# Antibody Fv variants against mouse ephrin-A5

Target, the receptor-binding domain of mouse ephrin-A5: ADRYAVYWNSSNPRFQRGDYHIDVCINDYLDVFCPHYEDSVPEDKTERYVLYMVNFDGYSACDHTSKGFKRWECNRPHSPNGPLKFSEKFQLFTPFSLGFEFRPGREYFYISSAIPDNGRRSCLKLKVFVRPTN

Starting Fv, numbered sequentially along each chain: VH: EVQLVQSGAEVKKPGESLKISCKGSGYNSDNLYYGWVRQMPGKGLEWMGDILPLIESTYYSEKFKVQVTISADKSISTAYLQWSSLKASDTAMYYCARDSVKRPNTLEYWGQGTLVTVSS VL: DIVMTQTPLSLSVTPGQPASISCRSSQSLVLSNGRTMLHWYLQKPGQSPQLLIYEASNRLEGVPDRFSGSGSGTDFTLKISRVEAEDVGVYYCMQTFTSPLTFGQGTKVEIK

Folding the sequences together gives this model.
Amino acid sequence: ADRYAVYWNSSNPRFQRGDYHIDVCINDYLDVFCPHYEDSVPEDKTERYVLYMVNFDGYSACDHTSKGFKRWECNRPHSPNGPLKFSEKFQLFTPFSLGFEFRPGREYFYISSAIPDNGRRSCLKLKVFVRPTN
Amino acid sequence: EVQLVQSGAEVKKPGESLKISCKGSGYNSDNLYYGWVRQMPGKGLEWMGDILPLIESTYYSEKFKVQVTISADKSISTAYLQWSSLKASDTAMYYCARDSVKRPNTLEYWGQGTLVTVSS
Amino acid sequence: DIVMTQTPLSLSVTPGQPASISCRSSQSLVLSNGRTMLHWYLQKPGQSPQLLIYEASNRLEGVPDRFSGSGSGTDFTLKISRVEAEDVGVYYCMQTFTSPLTFGQGTKVEIK
Repeated sequence: ADRYAVYWNSSNPRFQRGDYHIDVCINDYLDVFCPHYEDSVPEDKTERYVLYMVNFDGYSACDHTSKGFKRWECNRPHSPNGPLKFSEKFQLFTPFSLGFEFRPGREYFYISSAIPDNGRRSCLKLKVFVRPTN
Repeated sequence: EVQLVQSGAEVKKPGESLKISCKGSGYNSDNLYYGWVRQMPGKGLEWMGDILPLIESTYYSEKFKVQVTISADKSISTAYLQWSSLKASDTAMYYCARDSVKRPNTLEYWGQGTLVTVSS
Repeated sequence: DIVMTQTPLSLSVTPGQPASISCRSSQSLVLSNGRTMLHWYLQKPGQSPQLLIYEASNRLEGVPDRFSGSGSGTDFTLKISRVEAEDVGVYYCMQTFTSPLTFGQGTKVEIK
């Protein structure tokens, strides 16, 4: 199983192009790394995000408010152990958890909203295609 | 145990709209798909598309993607299949189907079917 | 789209005799995790389809052991070792290897 690291911040050039995507196989992982700063950086100068899983319309419009499902909060910019890390396993099976059933041959979409809300000015979004591999 | 109960049979005229429903009960999860399957009289099964209710993410077979709308209301554990303007060729049995947690991606549970008849 | 081709399309069987249904896919149905995403359903007259065999060879709980599935990659077989009257209906293979999901054309099994 492979792991795909995504550094979720506005300075990441992959997000700046607006077409960030990864192609994963079943049982691969997405590792999301939140923004992280030295203690000397005031919290109001840090990037903080709530990350959502959305459908295609939410991804296109960068709009989590209608149909988005909250996945993770990047809300500890000074965590003593470095950036918060959140993982998604792209598995067929989701036993009683907050996980999703991932189907091969499908696209899945993640977006963020800033904390505090800045009217989508820092729209960061990621497309994940789950490959049917042979 | 998961049960899928579909809305009753419909008799409609061409040009009319229709929305049929599939209500899940027992163990239901908004993060599992509801699928729709058509069976024309005397014919085989055709997968139409599905929806992941939690985020209302839909996927349609190319044949059906401009023909129908699939939607869901997760607050009442219900998926819908909808036509804006029915044609006689829409006459068929329509099944909803879902995976189980034990066997995702298998279409293990099926509703009883909704017969739609479209005739002048 | 993956094309699923069943043969035969119709089968008349003397009670107590074996039956064999073939399903061929236009490409391999084996995912990266080694699982084979091919499933068999039975639709008895007047009823909804019911899952019999999942992932090529696994019987669903409650399915009689006279049903068995086998096959690899692109060629799959459902066998009924001794056909009974209750086995009458249409058998479908279906793949979930990729989207869109697709069914075979069905094989009608009847008693002669």

All structures and outcomes here are computed predictions, with no affinity measurements behind them.

## Round 1

L to Q at position L:31, in CDR-L1, ranks level with the starting design, which remains the template (the best design so far). Prefixes L: and H: mark the binder's light and heavy chains; unprefixed residues belong to the target. Leucine rests on P104, whereas glutamine lies against L92 and T133, apparently an even trade.

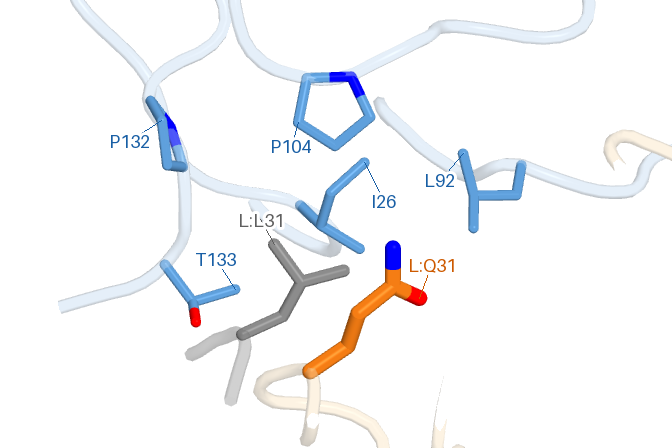
L to Q at position L:31, with the old side chain gray, the new one orange and target residues, including L92, P104 and T133, blue. Throughout, dashed lines are the polar contacts of just the one model drawn; the text goes by what most predictions agree on, which may be fewer bonds.

## Round 2

Combining L to F at position H:52, I to M at H:55 and V to L at L:30 ranks lower. In CDR-H2, phenylalanine settles against F100 and methionine adds F69 to its neighbours, while L:30 stays peripheral. H:N31 loses its hold on G99, F100 and E101, which may offset the added packing, but no single mutation can be blamed.

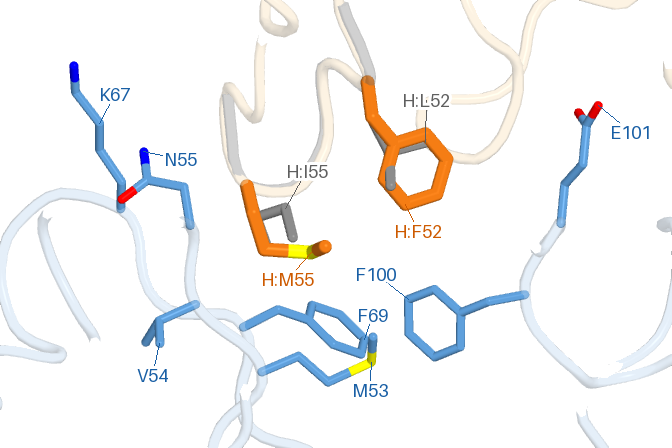
I to M at position H:55 and L to F at H:52, with M53, V54, F69 and F100.

## Round 3

N to W at position H:105, in CDR-H3, leaves the rank about the same. Hydrogen bonds to E101 and R103 give way to packing against R103, P104 and R106. The broad indole ring plausibly makes up for the lost polar contacts.

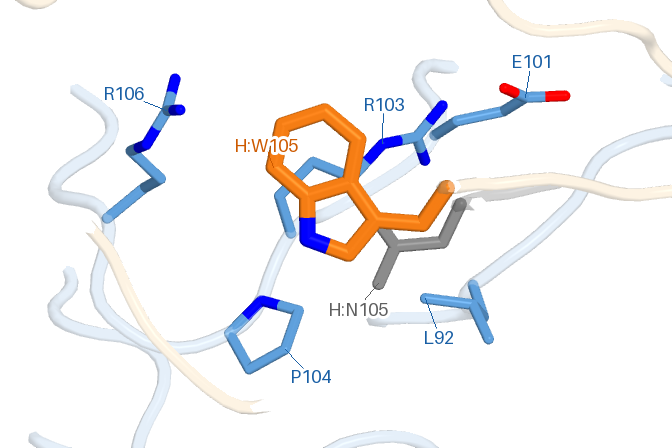
N to W at position H:105, beside E101, R103, P104 and R106.

## Round 4

With Y to F at position H:27, L to H at H:32 and S to F at L:99, the design ranks far lower. In CDR-H1, H:27 leaves F96, and H:32 exchanges contact with E101 for a hydrogen bond to R103. In CDR-L3, phenylalanine lies against G105 and R106 but cannot reproduce serine's hydrogen bonds to R106 and the P104 backbone. The pose also shifts, so the cost cannot be traced to one site.

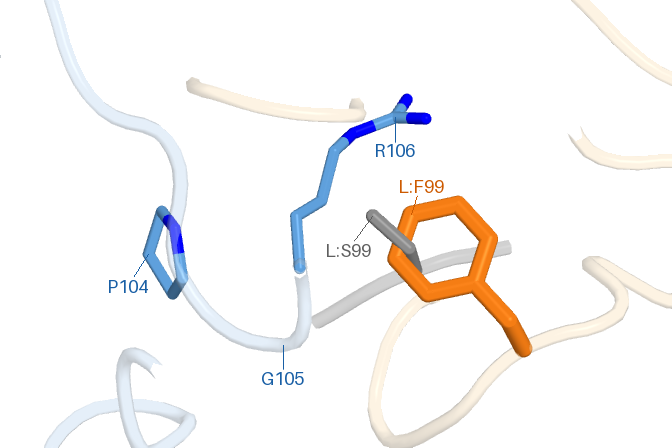
S to F at position L:99, with P104, G105 and R106.

## Round 5

N to F at position H:105 ranks on a par with the template. The ring spreads across L92 and the stretch from E101 to P104, and the backbone still bonds to E101. As with tryptophan, packing seems to compensate for the missing hydrogen bond to R103.

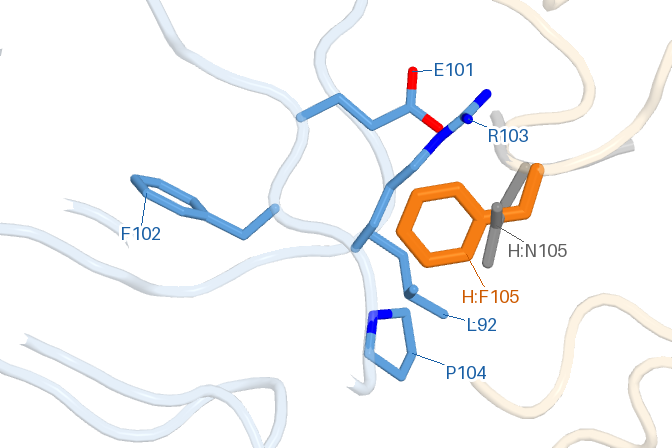
N to F at position H:105, among L92, E101, F102, R103 and P104.

## Round 6

The mutation S to T at position L:99 ranks lower. Threonine keeps a hydrogen bond to R106 but loses the packing on that residue and the bond to the P104 backbone. Branching so close to the main chain may fit poorly here.

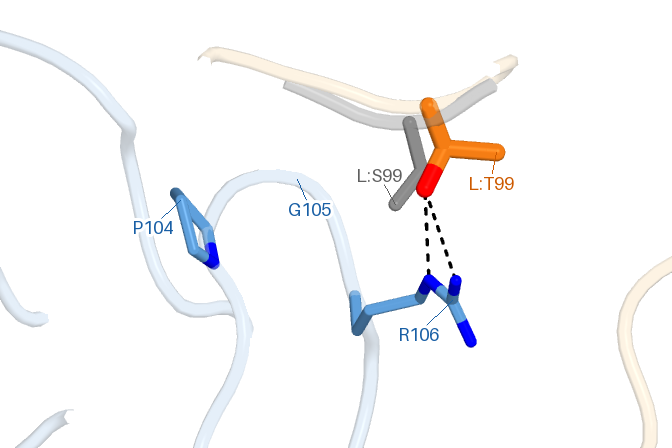
S to T at position L:99, next to P104, G105 and R106.

## Round 7

Together, Y to W at position H:27, I to L at H:55 and Q to L at L:27 make little difference to the rank. Tryptophan meets F93 instead of F96, H:L55 keeps isoleucine's contacts while adding F100, and L:27 has no lasting partner in either form. The heavy-chain changes appear to offer equivalent hydrophobic packing.

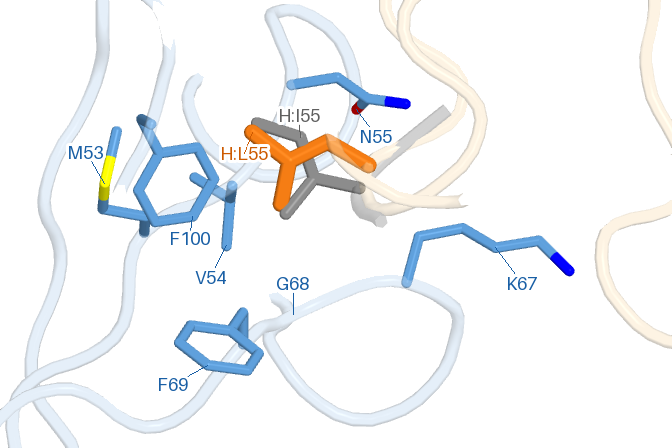
I to L at position H:55, near M53, V54, N55 and F100.

## Round 8

A variant carrying Y to I at position H:33, S to H at H:57 and F to Y at L:97 roughly ties with the template. Isoleucine still touches R103 but gives up E101 and the hydrogen bond to Y108. New hydrogen bonds, from H:H57 to the E107 backbone and from L:Y97 to T133, may balance that loss.

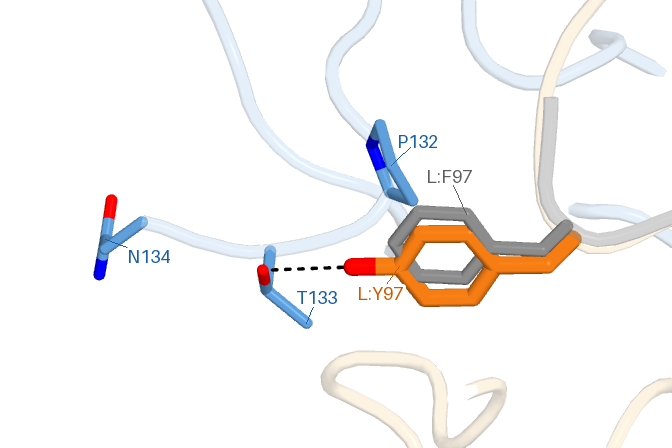
F to Y at position L:97, with P132, T133 and N134.

## Round 9

N to R at position H:31, in CDR-H1, ranks higher and becomes the template. Asparagine engages G99, F100 and E101; arginine instead leans on L98 and hydrogen-bonds to the backbones of L98 and G99. Its long reach and multiple donors probably suit the carbonyls of this target loop.

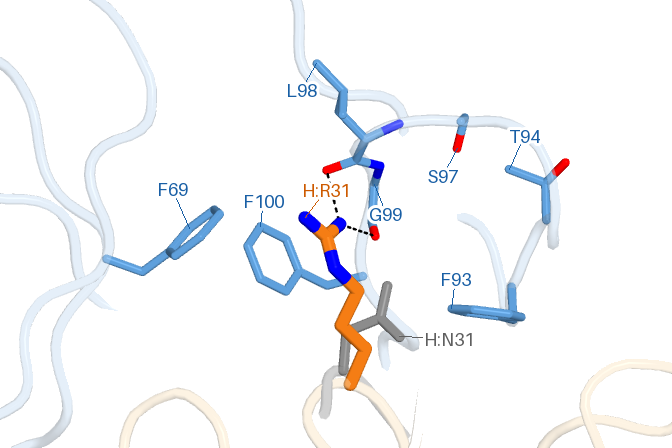
N to R at position H:31, beside S97, L98, G99 and F100.

## Round 10

E to D at position H:56, in CDR-H2, ranks about even with the new template. The shorter acid retains its backbone bond to N55 and its packing on K67, but drops the salt bridge to K67. That ion pair seems to contribute little.

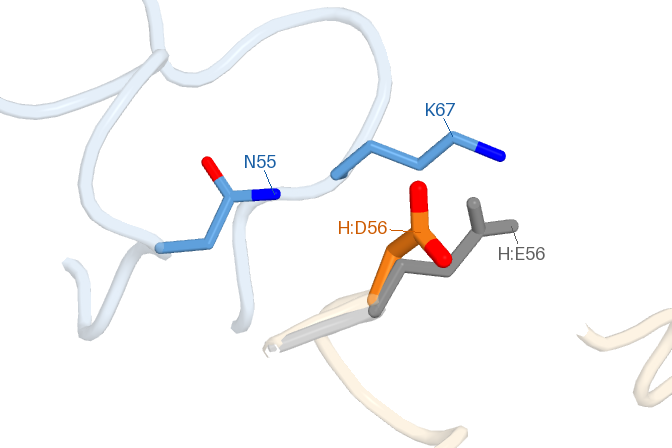
E to D at position H:56, with N55 and K67.

## Round 11

After R to M at position L:35, in CDR-L1, the rank is essentially unchanged. Methionine sits against L92, which arginine only grazes. A closer hydrophobic contact here apparently adds little.

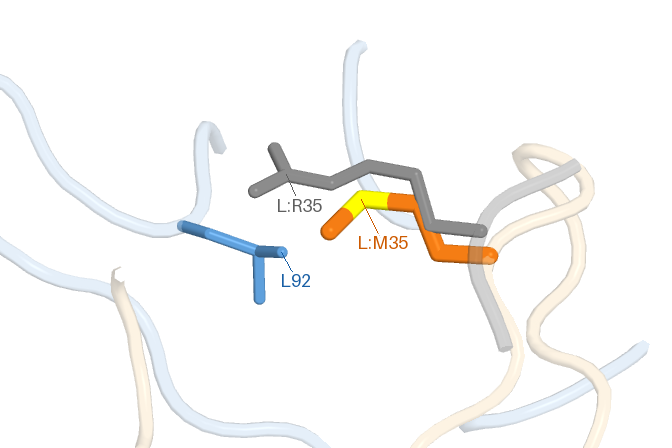
R to M at position L:35, next to L92.

## Round 12

The set of E to D at position H:56, V to E at H:101 and S to Q at L:99 ranks slightly higher, and all three mutations carry forward. H:D56 again lacks the K67 salt bridge, and H:E101, in CDR-H3, preserves valine's contacts with F93 and P95. L:Q99 loses serine's bonds to P104 but stays on R106, which also gains H:Y33 and H:S57 as partners while losing H:Y59. Fuller engagement of R106 may explain the small gain, though its source is not isolated.

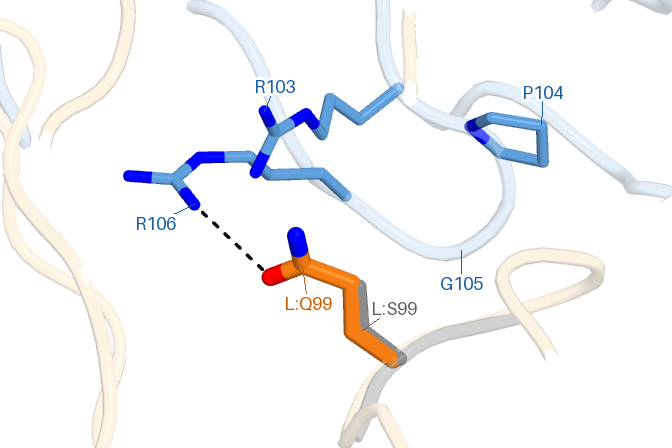
S to Q at position L:99, with R103, P104, G105 and R106.

## Round 13

Introducing R to M at position H:31, Y to R at H:33 and D to Q at H:99 ranks far lower. The variant cannot be placed reliably on the target, so its contacts are unknown. In the template, these side chains bond to the L98 and G99 backbones, to Y108 and to R103, respectively. Removing an acid and adding a positive charge near R103 is plausibly unfavorable, but the effects cannot be separated.

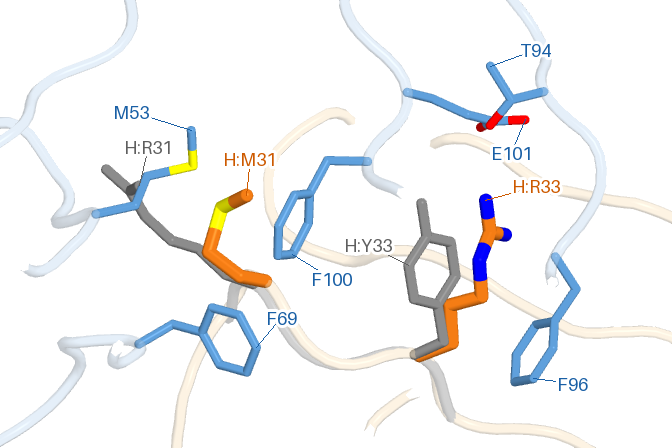
Y to R at position H:33 and R to M at H:31, with the old binder overlaid on the new pose, near F69, F96, F100 and E101.

## Round 14

L to Y at position L:101, in CDR-L3, ranks lower than the template. Leucine makes no consistent target contact, whereas tyrosine lies against R103 and hydrogen-bonds to it. H:N105 loses its own bond to R103, but that loss is tolerated in rounds 3 and 5, so the contacts do not clearly explain the drop.

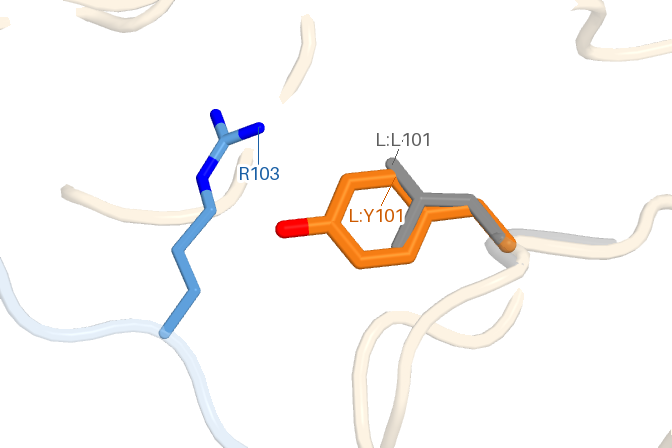
L to Y at position L:101, beside R103.

## Round 15

With L to K at position H:32, P to A at H:104 and R to K at L:35, the design ranks higher and takes over as the template. H:32 trades packing on F93 for a salt bridge with E101. In CDR-H3, H:A104 keeps F93 but releases L92, which L:K35 also leaves. Pairing E101 with lysine is an attractive explanation, since E101 lies near the like-charged H:D99, although no variant tests the lysine alone.

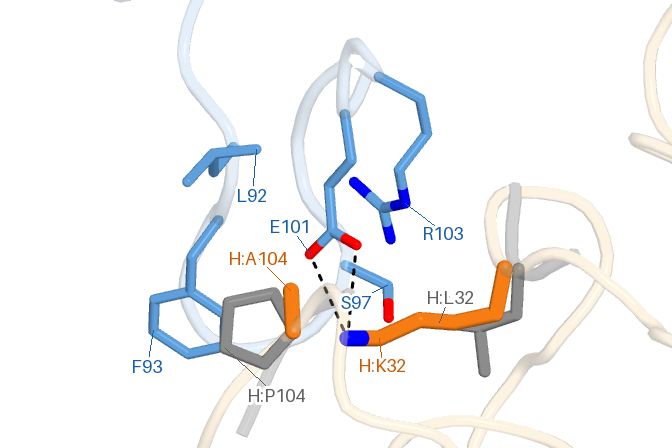
P to A at position H:104 and L to K at H:32, with L92, F93 and E101.

## Round 16

L to R at position H:52 brings no appreciable change in rank. Leucine only brushes F100 and R106, while arginine hydrogen-bonds to the E101 backbone. H:R31 and H:K32 lose some packing, perhaps cancelling the benefit.

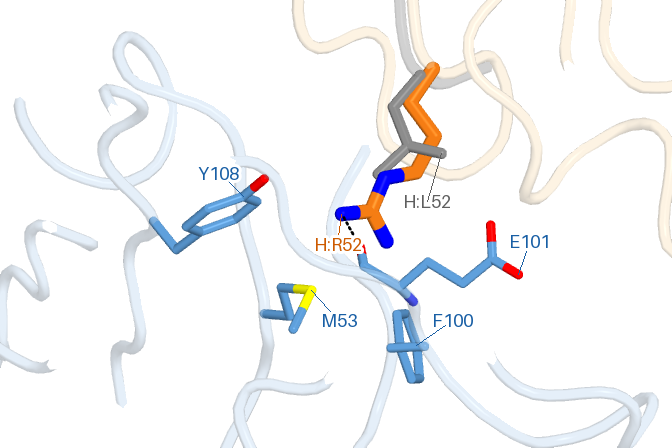
L to R at position H:52, near M53, F100, E101 and Y108.

## Round 17

Q to W at position L:99 ranks alongside the template. Tryptophan forfeits the hydrogen bond to R106 but covers R103, P104 and R106, and keeps the main-chain bond to P104 that glutamine makes in this template. Bulk alone therefore seems acceptable here.

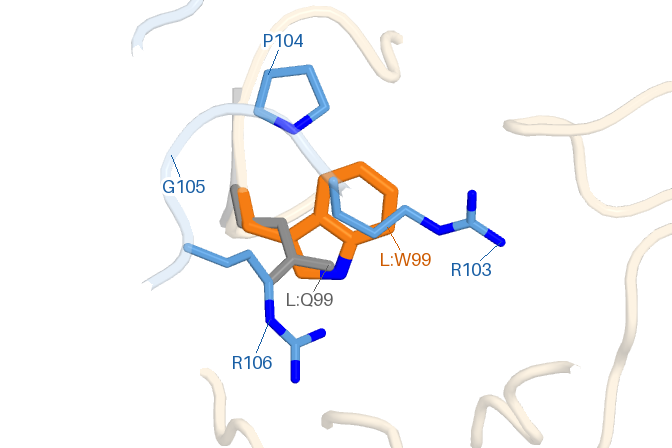
Q to W at position L:99, with R103, P104 and R106.

## Round 18

Reverting D to E at position H:56 gives a similar rank, and the template is retained. The K67 salt bridge returns, and, as in round 10, it appears to matter little.

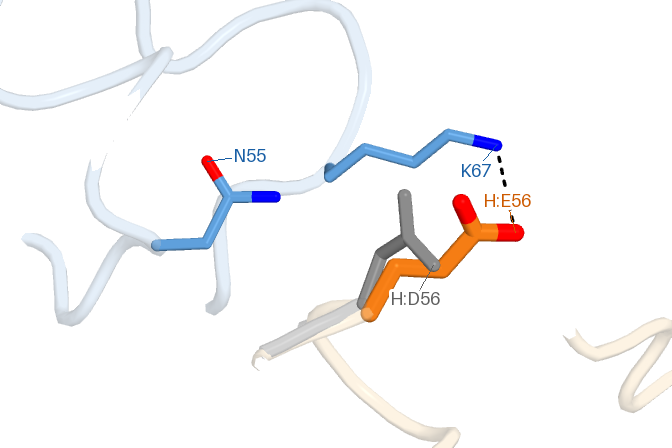
D to E at position H:56, beside N55 and K67.

## Final design and target preferences

The best design is the round 15 variant, which ranks far higher than the start and has a confidently predicted interface. It differs from the start by H:R31, H:K32, H:D56, H:E101, H:A104, L:K35 and L:Q99.

Final sequence: VH: EVQLVQSGAEVKKPGESLKISCKGSGYNSDRKYYGWVRQMPGKGLEWMGDILPLIDSTYYSEKFKVQVTISADKSISTAYLQWSSLKASDTAMYYCARDSEKRANTLEYWGQGTLVTVSS VL: DIVMTQTPLSLSVTPGQPASISCRSSQSLVLSNGKTMLHWYLQKPGQSPQLLIYEASNRLEGVPDRFSGSGSGTDFTLKISRVEAEDVGVYYCMQTFTQPLTFGQGTKVEIK

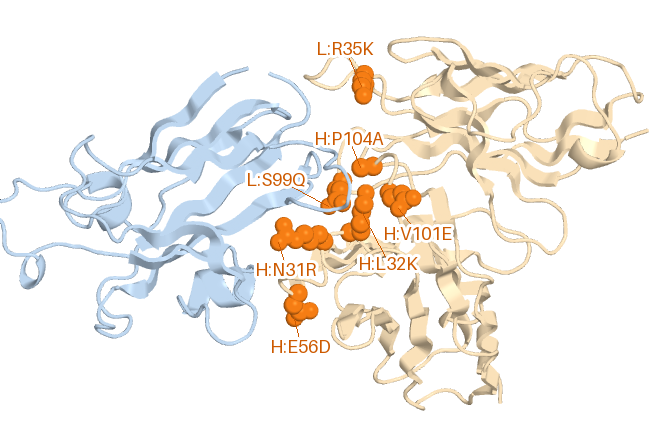
The whole final complex, with the target pale blue, the binder pale orange and the side chains that differ from the start as orange spheres.

The predictions favor a binder that complements the target segment from S97 to R106. Arginine at H:31, bonding to the loop backbone, is the only gain shown by a single mutation; lysine at H:32, facing E101, is supported as part of a combination. The acids H:D50 and H:D99 pair with R106 and R103, while the aromatic H:Y33 spans both arginines and bonds to Y108.

Around this polar core, the models place hydrophobic side chains: H:L54 on F69 and F100, H:I55 on M53 and V54, L:L31 and L:M37 on L92, and L:F97 on P132 and T133. H:56 accepts either acid, H:105 asparagine or a large aromatic, and L:99 serine, glutamine or tryptophan in the templates tested.

The predictions disfavor threonine at L:99, tyrosine at L:101 and the combination of H:F52, H:M55 and L:L30. They weigh most heavily against combining H:F27, H:H32 and L:F99, and against replacing H:R31, H:Y33 and H:D99 together with methionine, arginine and glutamine.